# Recognising a Peptidyl-Prolyl Isomerase: A Minibinder Case Study

The target is a peptidyl-prolyl cis-trans isomerase, and the sequence shown may be one domain of it.

Target sequence: MAMTTTASGLQYEDTTPGNGEEAKAGQNVSVHYTGWLYNDGVQGAKFDSSRDRNSPFDFSLGAGMVIKGWDEGVQGMKIGGHRTLVIPANLGYGARGAGGVIPPNATLKFDVELIKIGR

Starting minibinder: MSELEEAIKKLREIWEEYKDKLPEAKEEFKRLRELAKSDPEAYKELVVFFGMHFQPFLDEFPEYSSEELIKIFVEVLQ

Predicted starting complex, target first:
Amino acid sequence: MAMTTTASGLQYEDTTPGNGEEAKAGQNVSVHYTGWLYNDGVQGAKFDSSRDRNSPFDFSLGAGMVIKGWDEGVQGMKIGGHRTLVIPANLGYGARGAGGVIPPNATLKFDVELIKIGR
Amino acid sequence: MSELEEAIKKLREIWEEYKDKLPEAKEEFKRLRELAKSDPEAYKELVVFFGMHFQPFLDEFPEYSSEELIKIFVEVLQ
């Protein structure tokens, strides 16, 4: 199934549909994630994963506290769902990158699992 | 009255505004920062984590690298 491309350029695809409450801006959410570099449609090096820490990560959805691709891309997920995000650089780490781990202007790929929606 | 002192003051103001929305991110930053004192791989993880989860700080100072902002943020947390 082809990924959906939003007006911002974010691409996403639900690989496992969730069943239950849908994540919306203004809510705290808890996710597991894995992120990779994504070069010309090819998944590259893994740069981070909450699963390696065996600890989901919590954040305020839509609050501008995380990279823009997450603030947009996690909205609409349902608890238990898995979503793949392909995040262009302007929605990710931009021209700044991250200390030689994420190069400037890098496209990123994430697998995200929505674990919980809190208050 | 340096550019650095102004950056510290501004980052402290941003931190006071957002700290209650980032409790897990704060704790993970502290954990990675401690590990990074002796582990270069943890430092790489810290830089990536900071960029991922502390966007208002990066947005305010586009001229600073993530590494520079991390140094300043360590001062803010003390």

Every structure, and every gain, loss or absence of change described here, is a computed estimate, not a laboratory measurement.

## 1. Lys44 to Tyr, with Phe61 to Tyr

The first variant changed two binder residues, Lys44 to Tyr in helix 2 and Phe61 to Tyr in a loop. Its predicted binding was weaker than that of the starting design, which therefore remained the best design so far. Lys44 had rested against the target's Val101, while Phe61 only grazed the target's Arg96. The model gave no trustworthy placement for either tyrosine, so their new contacts cannot be read. Tyrosine is bulky and aromatic where lysine is slender and flexible, and it may have suited the surface near Val101 less well. The two substitutions came together, however, and either could be responsible.

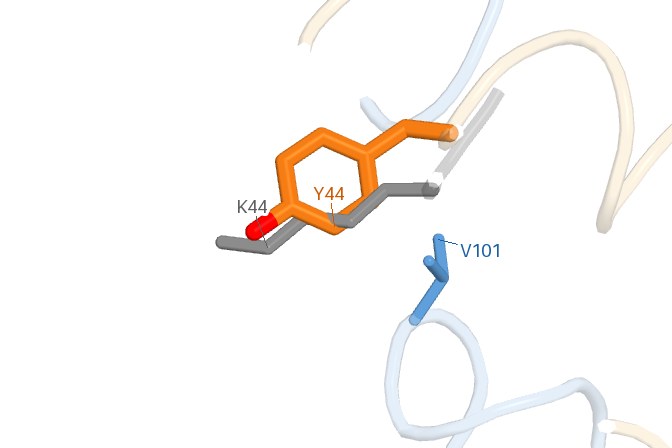
Close-up of Lys44 to Tyr beside the target's Val101, with the old side chain in gray, the new one in orange and the target residue in blue. The close-ups each come from a single predicted structure, whose polar contacts are dashed; the discussion ignores those that don't recur across predictions.

## 2. Glu28 to Ile, with Glu45 to Lys

Here Glu28 in helix 1 became Ile and Glu45 in helix 2 became Lys. The pair was predicted to be harmful, and the best design so far was kept. Both glutamates had formed salt bridges with the target's Arg53, although Glu45 also lay near the target's Asp48, a like charge. The variant's interface was not modelled with confidence. Charge offers a likely reason: the substitutions removed two negative partners of Arg53 and put a positive lysine in place of one of them. How much each contributed cannot be told from this variant.

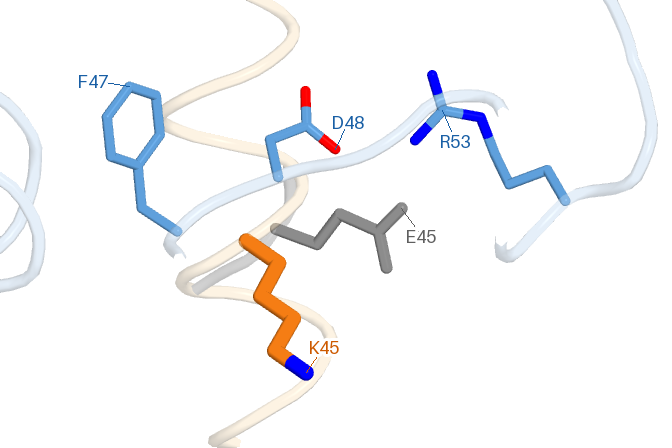
Close-up of Glu45 to Lys with the target's Phe47, Asp48 and Arg53.

## 3. Glu24 to Lys, with Pro62 to Glu and Ser65 to Glu

This variant combined Glu24 to Lys in helix 1 with two loop substitutions, Pro62 to Glu and Ser65 to Glu. It ranked about level with the best design so far, which was not replaced. Glu24 had packed against the target's Asp58 despite their matching negative charges; Lys24 kept the packing and formed a salt bridge instead. Glu62 still only brushed the target's Arg96, and Glu65 lost the slight contact that Ser65 had made there. Elsewhere, binder Met52 gained packing on the target's Tyr33, but binder Arg31 came close to the target's Arg53, positive against positive. The better charge match at position 24 may have been offset by changes such as this one.

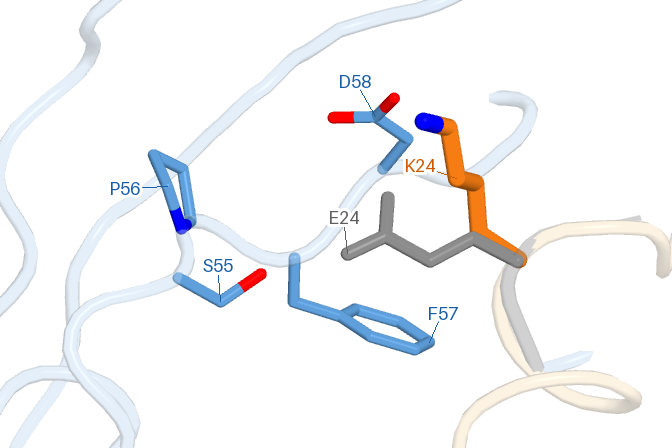
Close-up of Glu24 to Lys with the target's Ser55, Pro56, Phe57 and Asp58.

## 4. Phe54 to Met, with Glu67 to Val

Phe54, in the loop after helix 2, became Met, and Glu67 in helix 4 became Val. The variant ranked lower than the best design so far and was not carried forward. Neither original side chain did much at the interface: Phe54 was only marginally in touch with the target's Met65, and Glu67 with the target's Gly99. Because the new residues had no dependable modelled position, the contacts do not explain the loss, nor do they show which substitution mattered.

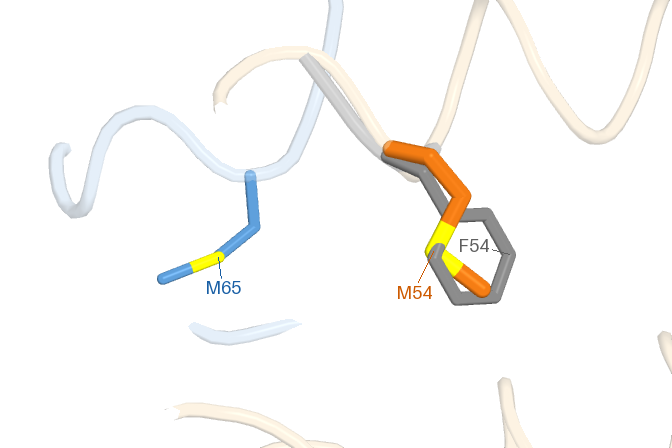
Close-up of Phe54 to Met near the target's Met65.

## 5. Leu58 to Asp

A single substitution in helix 3, Leu58 to Asp, gave weaker predicted binding, so the best design so far stood. Leu58 had packed on the target's Arg96, and its backbone had made a hydrogen bond to the same residue. The model could not settle how the Asp58 variant sits on the target. Asp might be expected to attract the positive Arg96, yet any such attraction did not rescue the design. A plausible reading is that a small, charged side chain is a poor stand-in for a nonpolar one at this position.

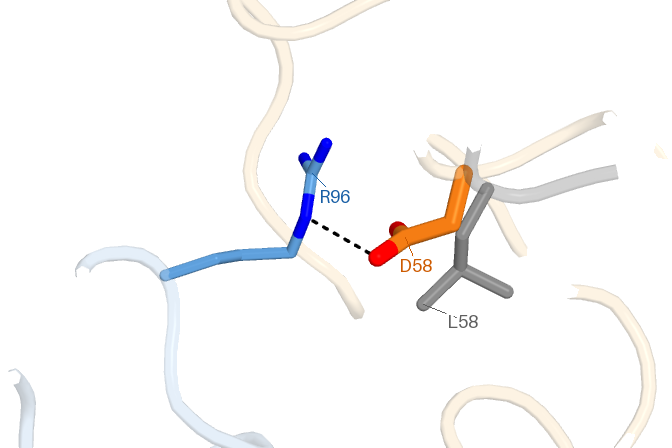
Close-up of Leu58 to Asp beside the target's Arg96.

## 6. Gln55 to Glu, with Ser66 to Gln

In this variant Gln55, in helix 3, became Glu, and Ser66, in helix 4, became Gln. Together they were predicted to be harmful, and the best design so far was unchanged. Gln55 had packed on three residues of one target loop, Met65, Val66 and Ile67. Ser66 had only skimmed the target's Arg96 and Gly97. No new contacts could be assigned with confidence. Glu has nearly the size of Gln but carries a negative charge, which may be unwelcome against a largely nonpolar stretch; the effect of Gln66 cannot be separated from it.

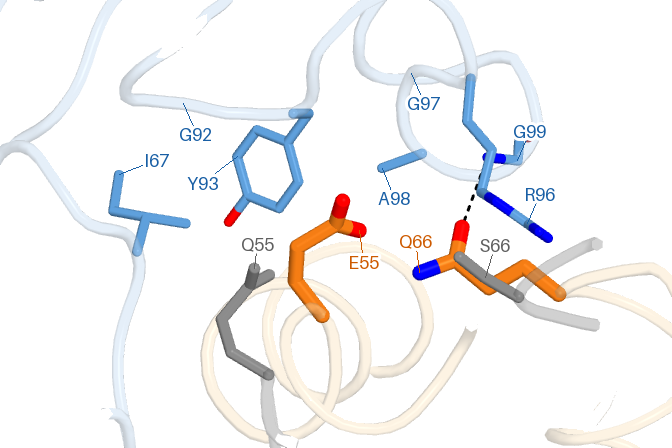
Close-up of Gln55 to Glu and Ser66 to Gln with the target's Ile67, Gly92, Tyr93, Arg96, Gly97, Ala98 and Gly99.

## 7. Tyr18 to Glu

Tyr18 to Glu, in helix 1, was predicted to be harmless. With no gain over the best design so far, it was not adopted. Tyr18 had packed on the target's Met65, a contact between an aromatic ring and a nonpolar side chain that a charged Glu would not be expected to reproduce well. The new residue's position was too uncertain to show what replaced it. The result suggests that the Tyr18 contact contributed little to the predicted binding, perhaps because other binder residues also cover Met65.

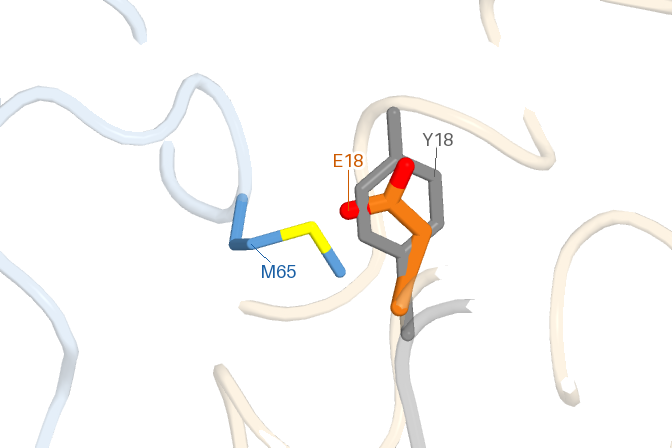
Close-up of Tyr18 to Glu beside the target's Met65.

## 8. Ser66 to Leu

Ser66 to Leu, in helix 4, ranked higher than the starting design and became the best design so far. Ser66 had scarcely met the target's Arg96 and Gly97. Leu66 packed on the target's Tyr93, Arg96 and Ala98. Since this was the only substitution, the predicted gain belongs to it, and the likely reason is simple: a larger, nonpolar side chain covers target surface that the small, polar serine left open. Binder Met52 also gained packing on the target's Tyr33, while binder Arg31 now sat near the like-charged Arg53 of the target.

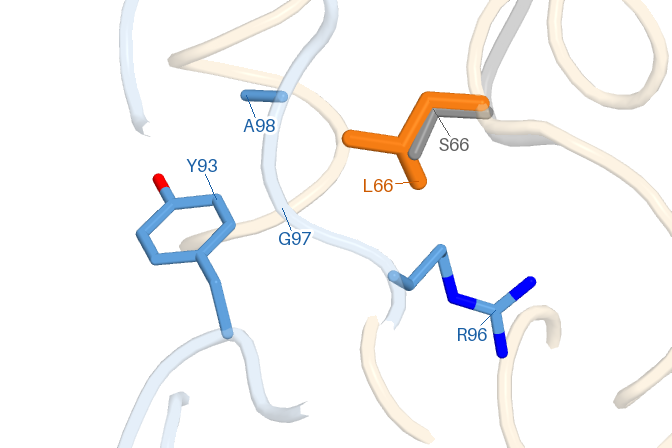
Close-up of Ser66 to Leu with the target's Tyr93, Arg96, Gly97 and Ala98.

## 9. Pro23 to Ser, with Glu24 to Asp

Two neighbours in helix 1 changed together, Pro23 to Ser and Glu24 to Asp. Predicted binding was much stronger, and the variant became the best design so far. The contacts do not account for so large a gain. Neither Pro23 nor Ser23 held a steady contact with the target. Glu24 had packed on the target's Phe57 and Asp58, and its side chain had hydrogen-bonded to the backbone of Asp58; the shorter Asp24 kept only the unfavourable closeness to Asp58. Proline often disturbs a helix, so its removal may have helped the binder itself, but the two substitutions were not separated.

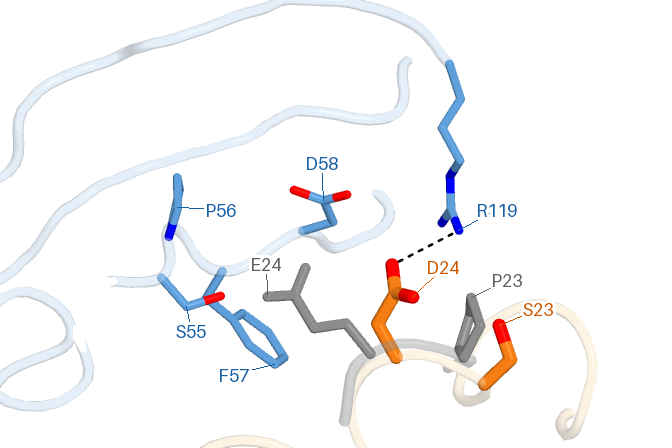
Close-up of Glu24 to Asp and Pro23 to Ser with the target's Ser55, Pro56, Phe57, Asp58 and Arg119.

## 10. Leu22 to Met, with Lys44 to Ile and Met52 to Leu

This variant carried Leu22 to Met in helix 1, and Lys44 to Ile and Met52 to Leu in helix 2. It ranked lower, and the best design so far was retained. Oddly, the listed contacts were all preserved. Residue 22 still packed on the target's Met65 and residue 44 on its Val101. Residue 52 still packed on the target's Tyr33, Ile67, Trp70 and Phe110, with its backbone hydrogen bonds to Ile67 and Tyr93 intact. The contacts therefore give no reason for the loss, and it cannot be assigned to any one of the three.

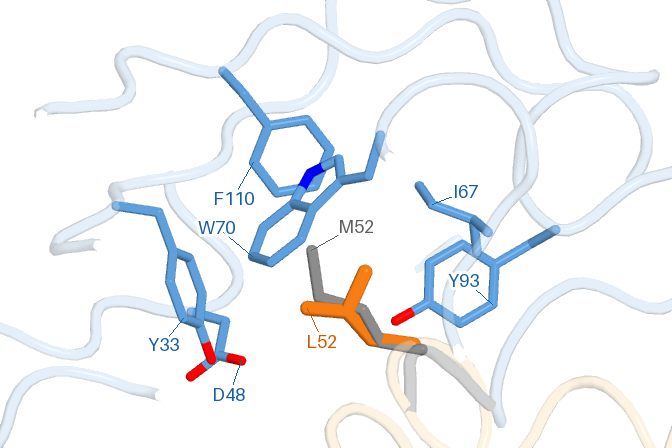
Close-up of Met52 to Leu with the target's Tyr33, Asp48, Ile67, Trp70, Tyr93 and Phe110.

## 11. Phe49 to Val, with Pro62 to Glu

Phe49 in helix 2 became Val, and Pro62 in its loop became Glu. Predicted binding was far weaker, and nothing was carried forward. Phe49 had packed on the target's Phe57, whereas Pro62 had made only a glancing contact with the target's Arg96. The model did not place the altered interface reliably. Valine is smaller than phenylalanine and lacks its aromatic ring, so a loss of packing on Phe57 is a reasonable inference. Glu62 had been harmless in an earlier combination, which makes position 49 the likelier source without proving it.

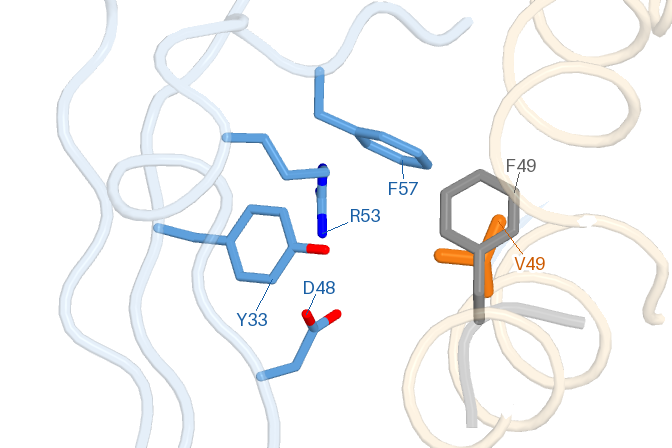
Close-up of Phe49 to Val with the target's Tyr33, Asp48, Arg53 and Phe57.

## 12. Glu28 to Ile

Glu28 to Ile, now on its own in helix 1, was predicted to be harmful, and the best design so far kept its glutamate. Glu28 had formed a salt bridge with the target's Arg53. Ile28 packed on Arg53 and on the target's Phe57, so contact was not lost but changed in kind. Binder Asp24 also gained packing on Phe57 and a side-chain hydrogen bond to the backbone of the target's Asp58. Even so, the variant ranked lower, which suggests that a negative charge facing Arg53 is worth more than these additions.

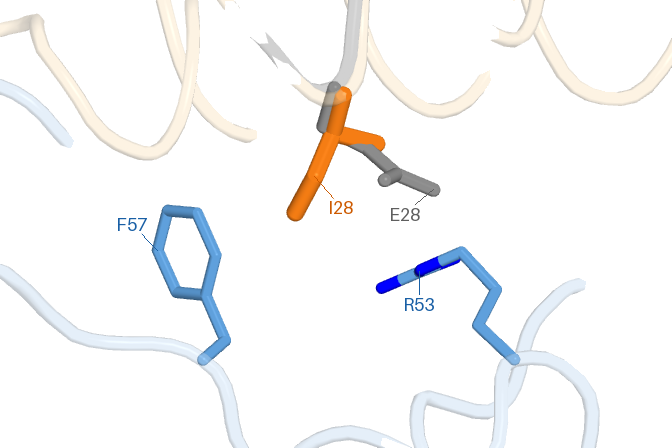
Close-up of Glu28 to Ile with the target's Arg53 and Phe57.

## 13. Ser23 to Arg, with Arg31 to Glu and Tyr64 to His

Ser23 to Arg and Arg31 to Glu, both in helix 1, were joined by Tyr64 to His in a loop. Predicted binding was stronger, and this variant became the best design so far. Neither Ser23 nor Arg23 held a steady contact with the target. Position 64 kept the hydrogen bond from its backbone to the target's Arg96, whichever side chain it carried. The clearest change was at position 31, where an arginine near the target's positive Arg53 gave way to a glutamate without steady contact. Relief of that repulsion may have helped, but the three substitutions were not tested apart.

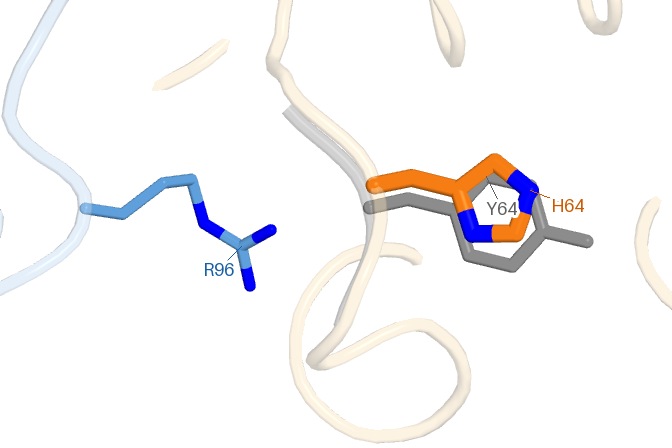
Close-up of Tyr64 to His beside the target's Arg96.

## 14. Ala42 to Lys, with Phe61 to Leu

Ala42 in helix 2 became Lys, and Phe61 in its loop became Leu. The variant ranked far lower, so the best design so far was untouched. Residue 42 had no steady target contact before or after. Phe61, whose backbone had hydrogen-bonded to the target's Arg96 in the best design so far, gave way to a Leu61 that hardly met it. Binder Lys21 also lost its packing on the target's Ala63, and binder Gln55 a backbone-to-backbone hydrogen bond with the target's Met65. These losses fit a weakened interface, but do not show which substitution caused them.

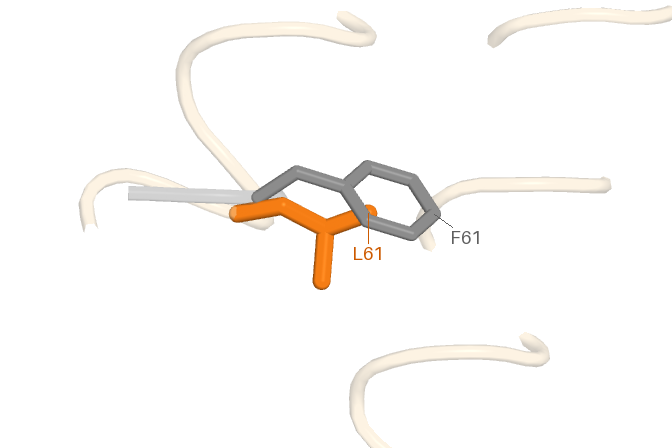
Close-up of Phe61 to Leu, where no target residue is close enough to be drawn.

## 15. Leu58 to Val

Leu58 to Val, a lone substitution in helix 3, left predicted binding about the same, and the best design so far kept its leucine. Val58 retained the backbone hydrogen bond to the target's Arg96 but lost the packing on it, and binder Phe61 lost its own backbone hydrogen bond to Arg96. That these losses cost little suggests that neither contact is critical alone. Valine, unlike the aspartate seen earlier at this position, is still nonpolar, which may be why it was tolerated.

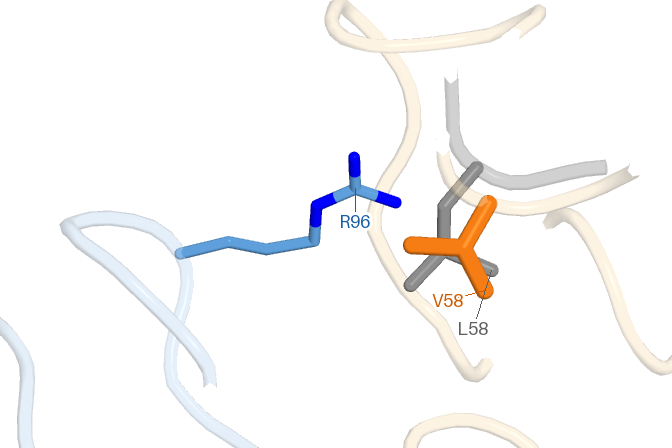
Close-up of Leu58 to Val beside the target's Arg96.

## 16. Glu28 to Ile, in the updated design

Glu28 to Ile came up again, this time in a design that also carried Arg23, Glu31 and His64. Predicted binding was again weaker, and Glu28 stayed in the best design so far. As before, the salt bridge with the target's Arg53 was exchanged for packing on Arg53 and the target's Phe57. The agreement between the two backgrounds strengthens the inference that charge matters more here than added nonpolar contact.

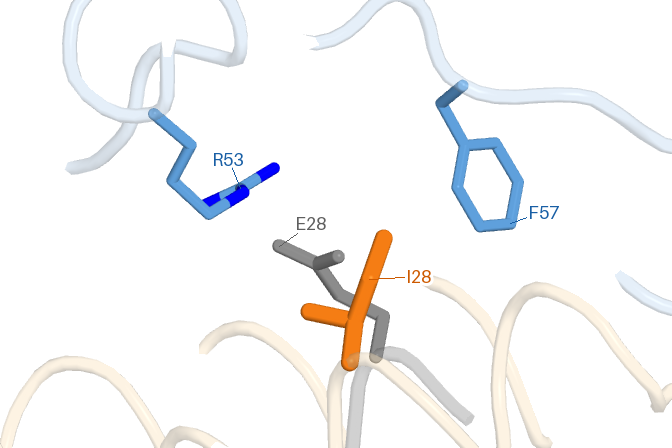
Close-up of Glu28 to Ile with the target's Arg53 and Phe57, in the updated design.

## 17. Arg12 to Lys, with Tyr43 to Phe and Phe61 to Leu

This variant joined Arg12 to Lys in helix 1, Tyr43 to Phe in helix 2 and Phe61 to Leu in the loop. It was predicted to be strongly harmful, and the best design so far remained in place. Arg12 and Tyr43 had no steady contact with the target, while the backbone of Phe61 had hydrogen-bonded to the target's Arg96. None of the new residues could be located with confidence. Leu61 has now appeared in two much weaker combinations, which casts suspicion on it, but neither variant isolates its effect.

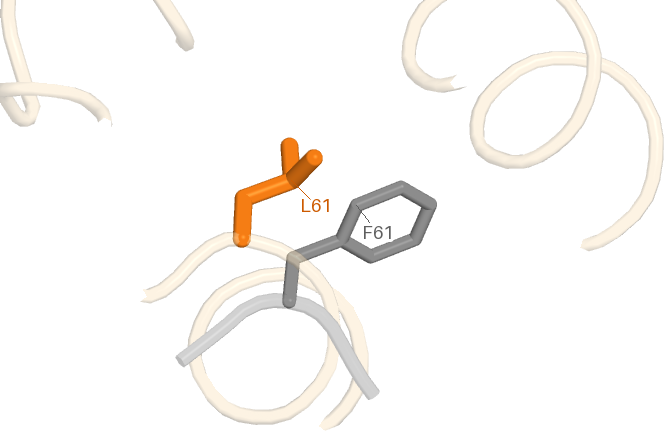
Close-up of Phe61 to Leu in the variant with Lys12 and Phe43, where no target residue is close enough to be drawn.

## 18. Ala42 to Lys, with Leu58 to Val and Phe73 to Leu

Ala42 to Lys in helix 2, Leu58 to Val in helix 3 and Phe73 to Leu in helix 4 were combined. The variant ranked far below the best design so far, which did not change. Val58 again kept its backbone hydrogen bond to the target's Arg96 and lost its packing there, and the hydrogen bond from Phe61 was lost too. The same changes had been harmless when Leu58 to Val stood alone, so they do not explain the drop. Residues 42 and 73 had no steady target contact, so the cause may lie within the binder, but the contacts cannot confirm this.

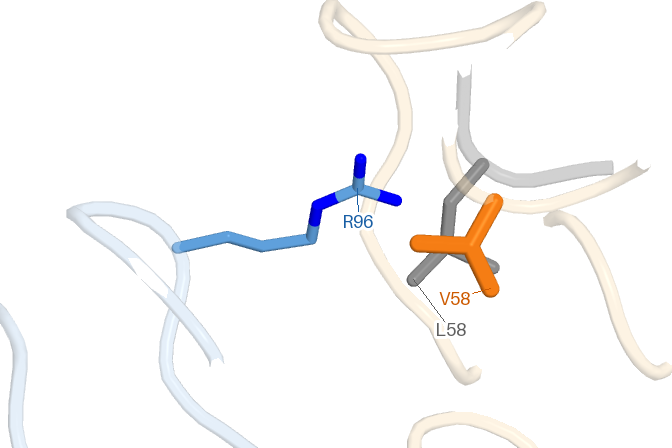
Close-up of Leu58 to Val beside the target's Arg96, in the variant with Lys42 and Leu73.

## 19. Glu45 to Asp, with Phe49 to Leu

Two substitutions in helix 2, Glu45 to Asp and Phe49 to Leu, gave much weaker predicted binding, and the best design so far was kept. Glu45 had formed a salt bridge with the target's Arg53, and Phe49 had packed on the target's Phe57. No reliable arrangement emerged for the replacements. Asp keeps the negative charge but is shorter, and Leu is nonpolar but not aromatic, so either contact may have suffered. The pair does not reveal which loss weighed more.

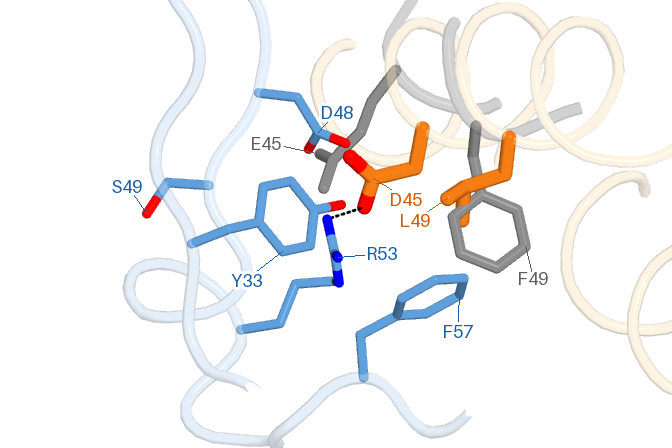
Close-up of Phe49 to Leu and Glu45 to Asp with the target's Tyr33, Asp48, Ser49, Arg53 and Phe57.

## The final design

The best design overall was the variant with Arg23, Glu31 and His64, which also carried Asp24 and Leu66 from earlier steps. Its predicted binding was far stronger than that of the starting design.

Final sequence: MSELEEAIKKLREIWEEYKDKLRDAKEEFKELRELAKSDPEAYKELVVFFGMHFQPFLDEFPEHSLEELIKIFVEVLQ

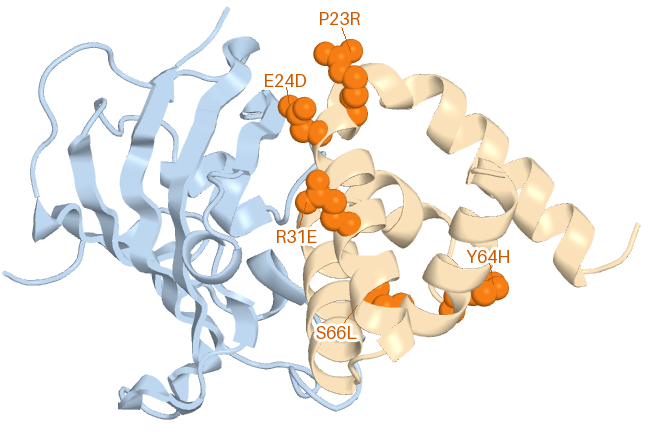
The whole final complex, with the target in pale blue, the binder in pale orange and the side chains that differ from the start shown as orange spheres.

## What this target wants from a binder

The predictions favor a binder that meets the target's Arg53 with negative charge. Glu28 is the firmest example, since isoleucine alone weakened predicted binding in two backgrounds. Glu45 probably serves the same end, though Lys and Asp were tried there only alongside other substitutions. A positive residue near Arg53 looks unwise, as the gain that came with Arg31 to Glu hints.

Nonpolar side chains suit the surface around the target's Tyr93, Arg96 and Ala98. Leu66 is the clearest case, because it improved the prediction alone. Position 58 should also stay nonpolar: valine was tolerated, aspartate was not.

Opposite the target's Phe57, the predictions favor an aromatic residue at position 49. Both smaller replacements belonged to much weaker variants, though never alone. Met52 reaches the target's Tyr33, Ile67, Trp70 and Phe110 and is best kept, although its own contribution was not isolated. The same caution applies to Lys44 and Gln55, whose replacements appeared only in weaker combinations.

Other positions are more forgiving or less clear. Tyr18 could become Glu without a predicted penalty. Position 24 took Lys harmlessly in one combination and Asp in a much stronger one, despite the nearby negative Asp58 of the target. Lys42 and Leu61 are best avoided, since each appeared only in much weaker variants, but their separate effects remain unknown. Contact with the target is thus only part of the account: some of the largest predicted changes involved residues that hardly touched it.